Biochemist: A glutamate on one of the target's helices sits right against the nanobody's CDR2. What are the two proteins?

Structural biologist: The target is a betaproteobacterial RelE/ParE family toxin from a type II toxin-antitoxin system. Every structure and binding outcome here is computed, not measured.

Biochemist: The target sequence is: MNLVVEAQAQAELNDARDYYLEHASANIARAFLEQFERAVNLLRMHPALGTPVSARLRKLPLRRFPYWLIYRLHGETLSILAVAHQRRRPGYWSRWR

The starting nanobody is: QVQLQESGGGLVQAGGSLRLSCAASGRNTSDLDMAWFRQTPGKEREFVAAIFGVTKIELYADSVKGRLTISRGNAKNTVSLQMNVLKPDDTAVYYCAAEGFGGKGTLKYWGQGTQVTVSS

The two are predicted to dock like this:
């Protein structure tokens, strides 16, 4: 199974790291990134684990952190499309089919 | 199993540089989280730097930001820590660590450590 972290998701991960570094600590930023890595590895084994949000998109919450991991499986490719804070509106990624 | 061996430690004057290397064996570690920690006698291990397996994001402790750089080596299963503008407070045993299968959020594998001593 191929894994792709799309550019939007990568940017959101960088932004979240910088946010936790500024407003919390390096230890908290590390925990956030570890939870993302854990979530991706879980989806590699169980890609249907997340809740459907459209015909092709699913969402999975990160443990301990208020983020949705937005993803799809197409063929043999698992794509991480967004890492969105749960208090943000879901509109910006819902156009991705 | 992953086994980790650090190298490159030693004695250096303040303001100097060292490059630490961590060689992993047992299996491919390129997709694992890799990290450096350090410890002085009588204190708990302190996070220094990490490079993440999926995202490739680098993360640094505040005390070392701008002076230390973690990178994966060209040789398979290596990670390096470039240490610049060293201070006496950087004196410690430096440990390489790696996370195991499944991304459980804990660093499962640890090396035996390499001593870095920074003199004034």
């Amino acid at each position: 199974m191929n894994l792709v972290v799309e550019a939007q998701a990568q940017a959101e991960l960088n932004d979240a790291r910088d946010y936790y570094l500024e407003h919390a600590s390096a230890n908290i930023a590390r925990a956030f990134l570890e939870q993302f890595e854990r979530a991706v590895n879980l989806l590699r084994m169980h890609p249907a684990l997340g809740t459907p949000v459209s015909a092709r998109l699913r969402k999975l919450p990160l443990r301990r952190f208020p983020y949705w991991l937005i993803y799809r499986l197409h063929g043999e490719t698992l794509s991480i499309l967004a890492v969105a804070h749960q208090r943000r509106r879901p509109g910006y990624w819902s156009r991705w089919r | 199993q992953v086994q980790l061996q650090e190298s490159g430690g030693g004695l250096v004057q303040a303001g100097g540089s060292l490059r630490l290397s961590c060689a992993a064996s047992g299996r491919n570690t390129s997709d694992l989280d890799m990290a450096w920690f350090r410890q002085t006698p009588g204190k708990e291990r302190e996070f220094v730097a990490a490079i993440f397996g999926v995202t490739k994001i680098e993360l640094y402790a505040d005390s070392v930001k701008g002076r230390l750089t973690i990178s994966r080596g060209n040789a398979k299963n290596t990670v390096s820590l470039q240490m610049n503008v060293l201070k006496p407070d950087d004196t410690a045993v430096y440990y390489c660590a790696a996370e195991g299968f499944g991304g459980k959020g804990t660093l499962k594998y640890w090396g035996q450590g390499t001593q870095v001593t920074v003199s004034s």

Structural biologist: That glutamate is E37. Numbering is sequential along each chain, with no antibody scheme. Substitutions are in the binder, and the residues they touch belong to the target. Each variant is built on and compared with the baseline, the best design so far.

Biochemist: D33 lies against E37, V54 against L3, E37 and V40, and I57 against L13, R17 and L33. Does D33A/V54A/I57V reduce binding?

Structural biologist: Yes, predicted binding falls sharply, with no reliable pose. All three side chains shrink, probably costing packing, but their effects cannot be separated.

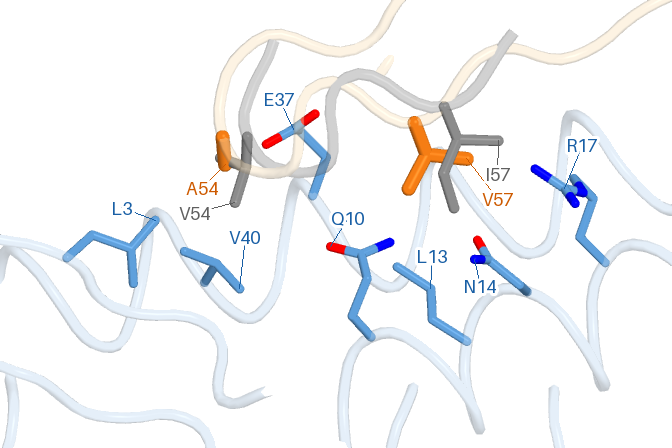
I57V and V54A near target L3, L13, R17 and V40, with old side chains gray, new ones orange and target residues blue. Dashes in these pictures mark polar contacts in a single prediction; the text goes by what most predictions agree on, which may be fewer bonds.

Biochemist: K108 in CDR3 makes no lasting contact. With K108Y, would the binder hold on more firmly?

Structural biologist: Yes, more firmly in the prediction, and this becomes the baseline. The tyrosine makes no lasting contact either, so contacts don't explain the gain.

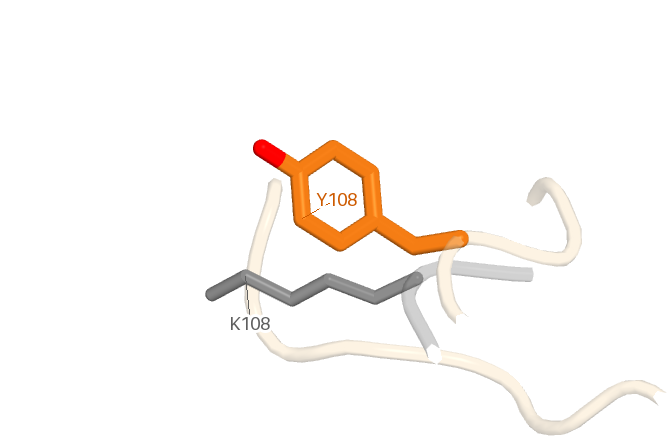
K108Y, with no target residue near enough to draw.

Biochemist: E58's backbone hydrogen-bonds to R17, while K104 grazes R38, and L107 grazes R30 and E34. Would you expect E58T/K104D/L107I to help engagement?

Structural biologist: No, it should hinder it. T58 keeps the backbone bond, but both light CDR3 contacts disappear, which may contribute.

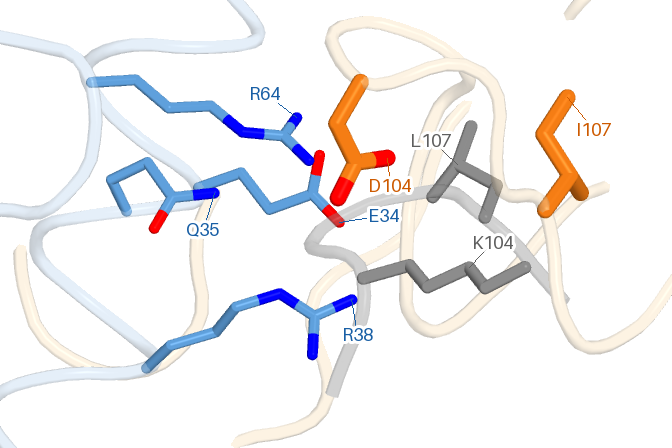
K104D and L107I near target E34 and R38, with the old binder overlaid on the new pose.

Biochemist: L59 in CDR2 nestles among R17, L21, A29 and R30. Does L59Y reduce binding?

Structural biologist: Yes, greatly, by prediction. No dependable pose emerges, perhaps because the ring is too bulky for that space.

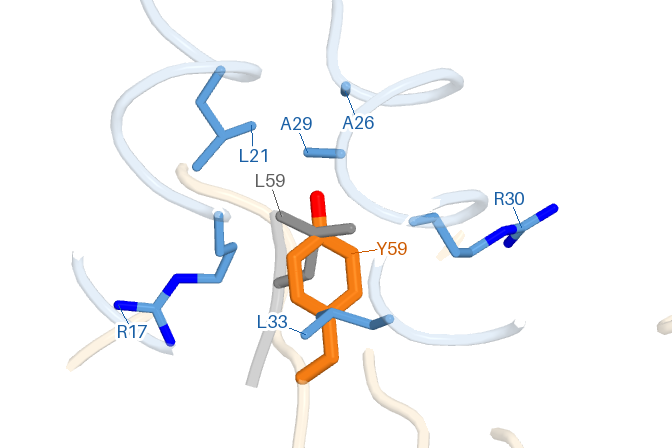
L59Y near target R17, L21, A29 and R30.

Biochemist: Would L59N, in that same space, give a firmer hold?

Structural biologist: No, a far weaker predicted hold, again without a trustworthy pose. Asparagine is about leucine's size but polar, so the spot seems to need hydrophobicity as well as fit.

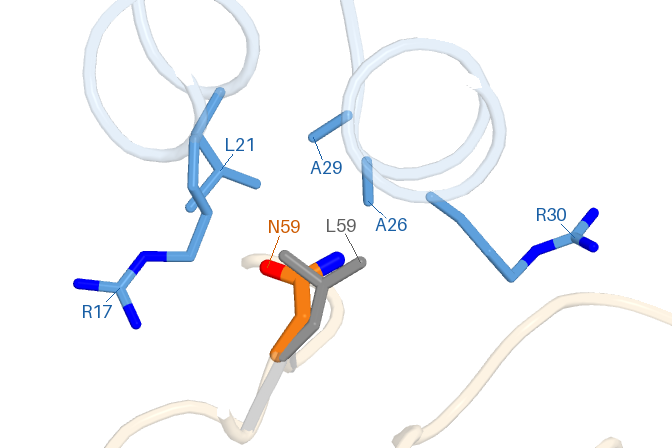
L59N near target R17, L21 and A29, overlaid on the earlier pose.

Biochemist: F52 in CDR2 rests on R30, L33, E34 and E37, G53 brushes E37, and L107 brushes R30 and E34. Should F52Y/G53S/L107F help?

Structural biologist: No, it should hinder engagement. S53 hydrogen-bonds to E37, the binder's L59 reaches L33, and F107 still only brushes the target. Y52 loses R30, which may outweigh the additions.

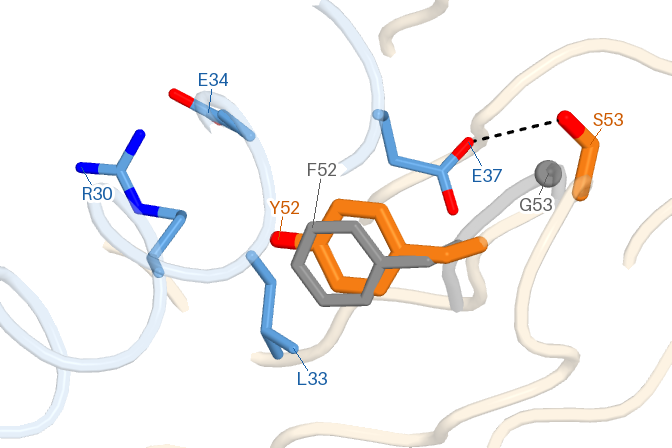
F52Y and G53S near target R30, L33, E34 and E37.

Biochemist: I57 and L59 cover neighbouring patches around R17, and G105 skims E34. Does I57M/L59M/G105F reduce binding?

Structural biologist: Yes, the predicted drop is large. M57 adds N14, M59 trades L21 for A26 and L33, and F105 has no stable contact. The binder's E58 loses its bond to R17, and its framework F47 leaves A26. The flexible methionines may seat the loop less well.

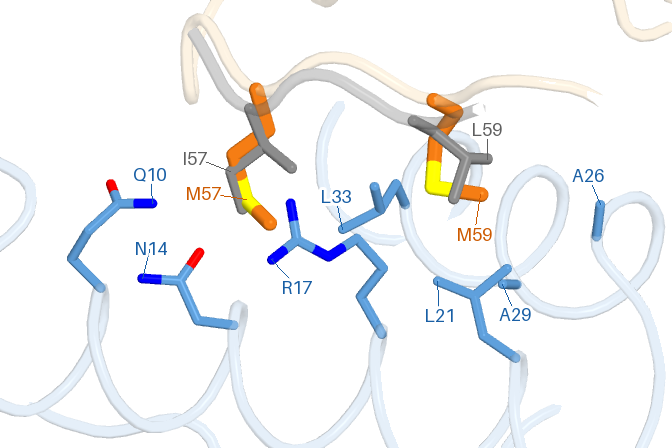
L59M and I57M near target N14, R17, A26 and L33.

Biochemist: D33 in CDR1 puts a negative charge beside E37. With D33N, would the hold be firmer?

Structural biologist: No, about as firm as before in the model, so the baseline stays. N33 only grazes E34 and E37, while the binder's E99 meets E34 and its F101 meets N41. Relief from repulsion may be offset by looser packing on E37.

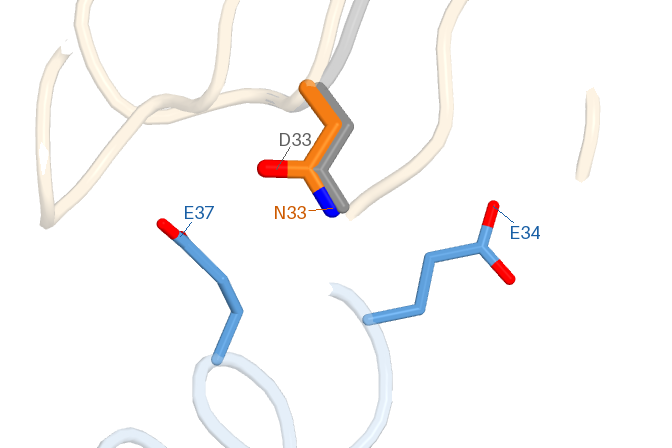
D33N near target E34 and E37.

Biochemist: T55 in CDR2 touches F36 and hydrogen-bonds to Q10 and E37. D33 adjoins E37, and G103's backbone bonds to R38. Would you expect D33Y/T55R/G103E to help?

Structural biologist: No, it should hinder engagement severely, and no convincing pose appears. Arginine complements E37's charge but may not fit threonine's space, though the other substitutions could be responsible.

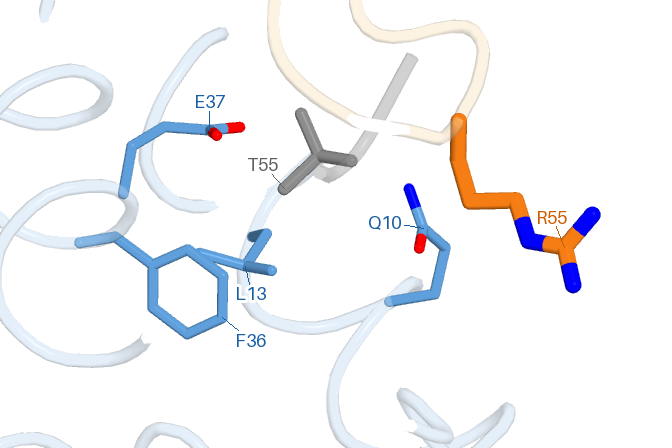
T55R near target Q10, F36 and E37, overlaid on the earlier pose.

Biochemist: F52 spans the helix from R30 to E37. Does F52V reduce binding?

Structural biologist: Yes, drastically in the prediction, leaving the pose uncertain. Valine is hydrophobic too, but probably too short to cover that surface.

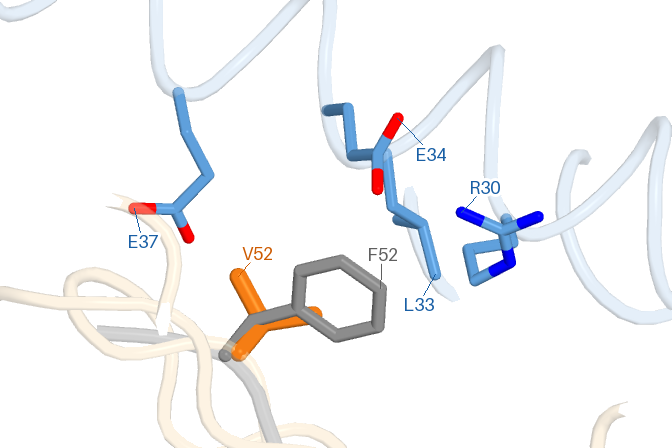
F52V near target R30, L33, E34 and E37, overlaid on the earlier pose.

Biochemist: G53 skims E37, T55 bonds to it, and G105 skims E34. Would G53H/T55N/G105K hold more firmly?

Structural biologist: No, far less firmly by prediction, with no credible pose. Added bulk around E37 is a plausible cause, as is losing the hydroxyl at binder position 55.

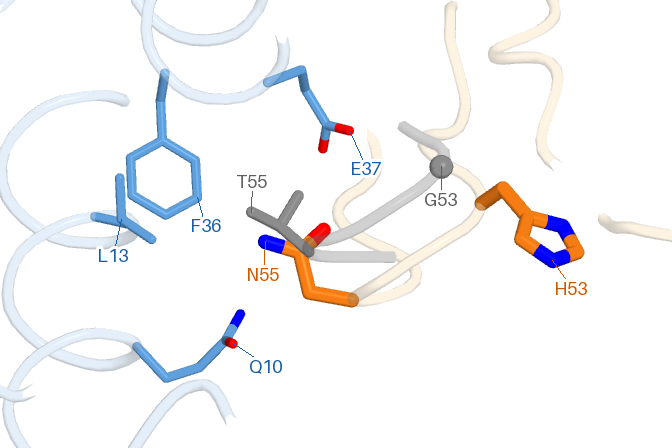
T55N and G53H near target Q10, F36 and E37, overlaid on the earlier pose.

Biochemist: D33 and F52 both touch E37, and K104 grazes R38. Should D33S/F52W/K104S help?

Structural biologist: No, it should hinder engagement. S33 hydrogen-bonds to E37 and S104 still grazes R38, but W52 loses E34. The binder's V54 and T55 lose their backbone bonds to E37, and V54 its packing there. The larger ring may displace the loop.

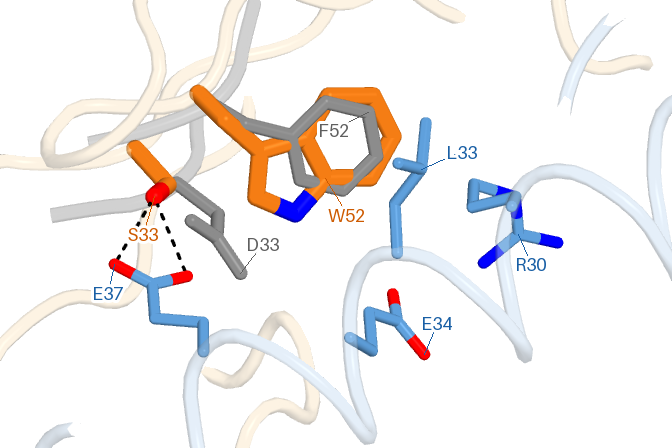
F52W and D33S near target R30, L33, E34 and E37.

Biochemist: V54 lies on L3, E37 and V40, T55 bonds to Q10 and E37, and K56 has no regular partner. Does V54I/T55S/K56G reduce binding?

Structural biologist: No, predicted binding increases, making this the baseline. I54 and S55 keep their predecessors' contacts, G56 makes none, and the binder's F101 settles against N41. Isoleucine may fill the hydrophobic patch better, or glycine may ease the turn; no substitution can be credited alone.

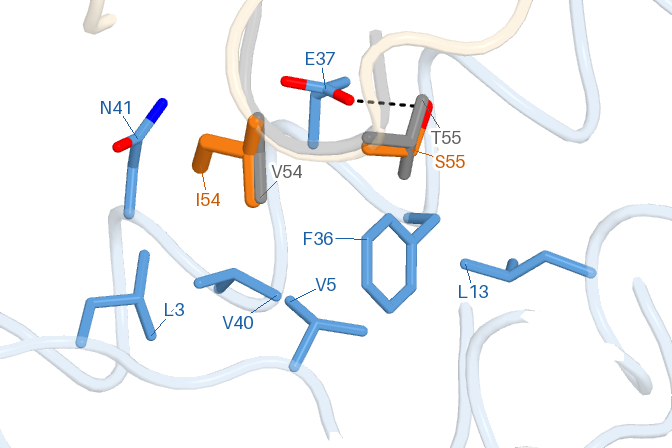
V54I and T55S near target L3, F36, E37 and V40.

Biochemist: S55 now bonds to Q10 and E37, I57 touches L13, N14, R17 and L33, and F101 touches N41. Would S55Y/I57Q/F101L give a firmer hold?

Structural biologist: No, a much weaker one is predicted, with no settled pose. Crowding by tyrosine and a polar glutamine against the target's leucines are both suspects.

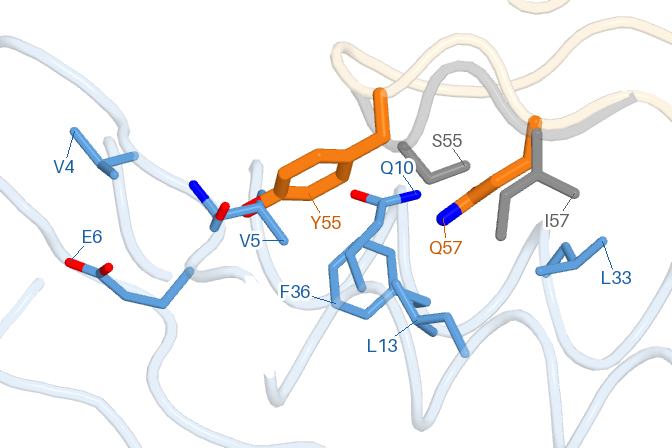
I57Q and S55Y near target Q10, L13, L33 and F36, overlaid on the earlier pose.

Biochemist: F52 covers the helix around L33, F101 touches N41, and L107 now lacks a steady partner. Would you expect F52W/F101P/L107I to help?

Structural biologist: No, it should hinder engagement greatly. The pose shifts, putting W52 on L42, L60 and P61. P101 and I107 make no lasting contact, and the binder's F47 leaves A26. Tryptophan may fit the original site poorly, or proline may reshape CDR3.

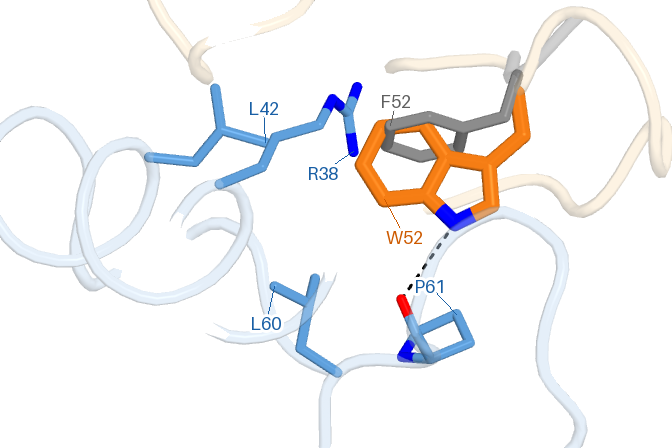
F52W near target L42, L60 and P61, with the old binder overlaid on the new pose.

Biochemist: D31 in CDR1 forms a salt bridge with R44, I57 lies between L13 and R17, and L107 has no steady contact. Does D31Y/I57M/L107I reduce binding?

Structural biologist: Yes, the model has it weakening. M57 keeps the same partners, while Y31 and I107 have none. The lost salt bridge is the likeliest reason, though it isn't isolated.

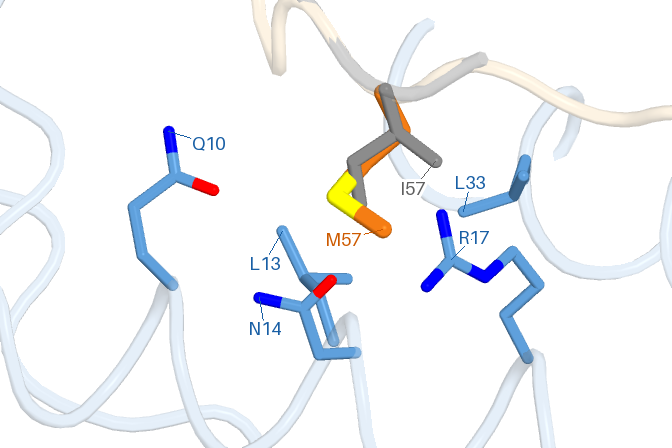
I57M near target L13, N14, R17 and L33.

Biochemist: S55 sits against F36, bonded to Q10 and E37. With S55Y alone, would the binder hold more firmly?

Structural biologist: No, far less firmly in the prediction, and no reliable pose forms. This substitution is damaging by itself, probably because the space admits only a small side chain.

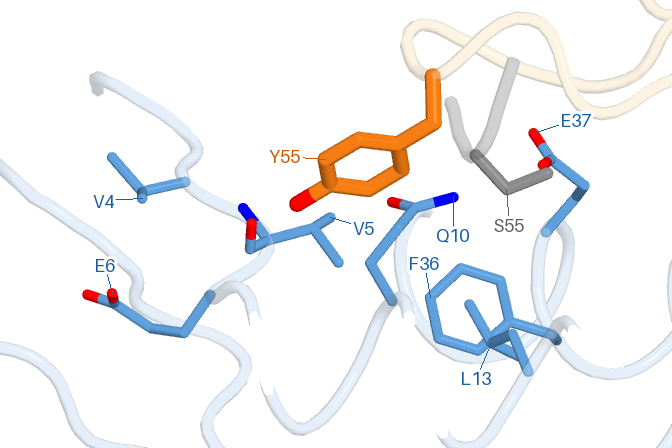
S55Y near target Q10, F36 and E37, overlaid on the earlier pose.

Biochemist: I54 covers L3, E37 and V40, I57 touches L13 and L33, and G105 now makes no steady contact. Should I54Y/I57N/G105N help?

Structural biologist: No, it should hinder engagement badly, and the pose is unresolved. Exchanging two aliphatic side chains for a bulky ring and a polar amide probably spoils the packing.

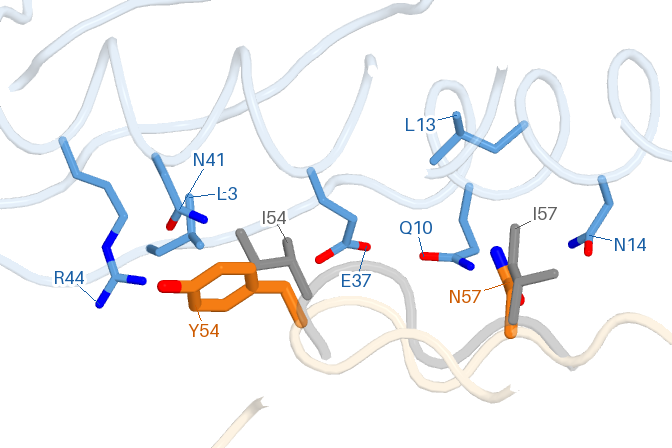
I54Y and I57N near target L3, L13 and E37, overlaid on the earlier pose.

Biochemist: Which design comes out best overall?

Structural biologist: The one carrying V54I/T55S/K56G/K108Y. It has a confidently modelled interface and is predicted to bind far better than the start.

Its sequence is: QVQLQESGGGLVQAGGSLRLSCAASGRNTSDLDMAWFRQTPGKEREFVAAIFGISGIELYADSVKGRLTISRGNAKNTVSLQMNVLKPDDTAVYYCAAEGFGGKGTLYYWGQGTQVTVSS

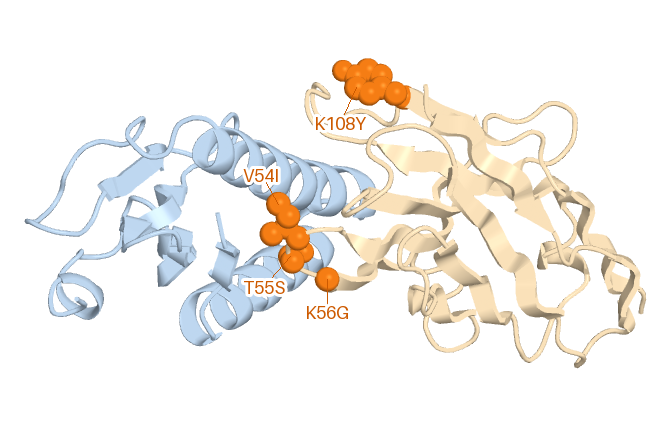
The final complex, with the target pale blue, the binder pale orange and side chains that differ from the start as orange spheres.

Biochemist: What does this target want from a binder?

Structural biologist: The predictions favor a closely fitted CDR2. That means phenylalanine at binder position 52 across the helix from R30 to E37, a small hydroxyl side chain at 55 bonding to E37, and leucine at 59 beside L21 and A29. The best design also has isoleucines at 54 and 57, on the L3/V40 and L13/L33 patches, and backbone bonds to Q10, R17 and E37. Around the edge, it pairs its D31 with R44 and its F101 with N41. Tyrosine at 108 helps in the model without a lasting contact.

The predictions disfavor valine at 52, tyrosine at 55, and tyrosine or asparagine at 59. Larger rings at 52 and replacements at 57 also fare poorly, though only seen in combinations. Neutralizing the binder's D33 brings no predicted gain, and neither do the variants that add a hydrogen bond to E37 while disturbing the packing around it.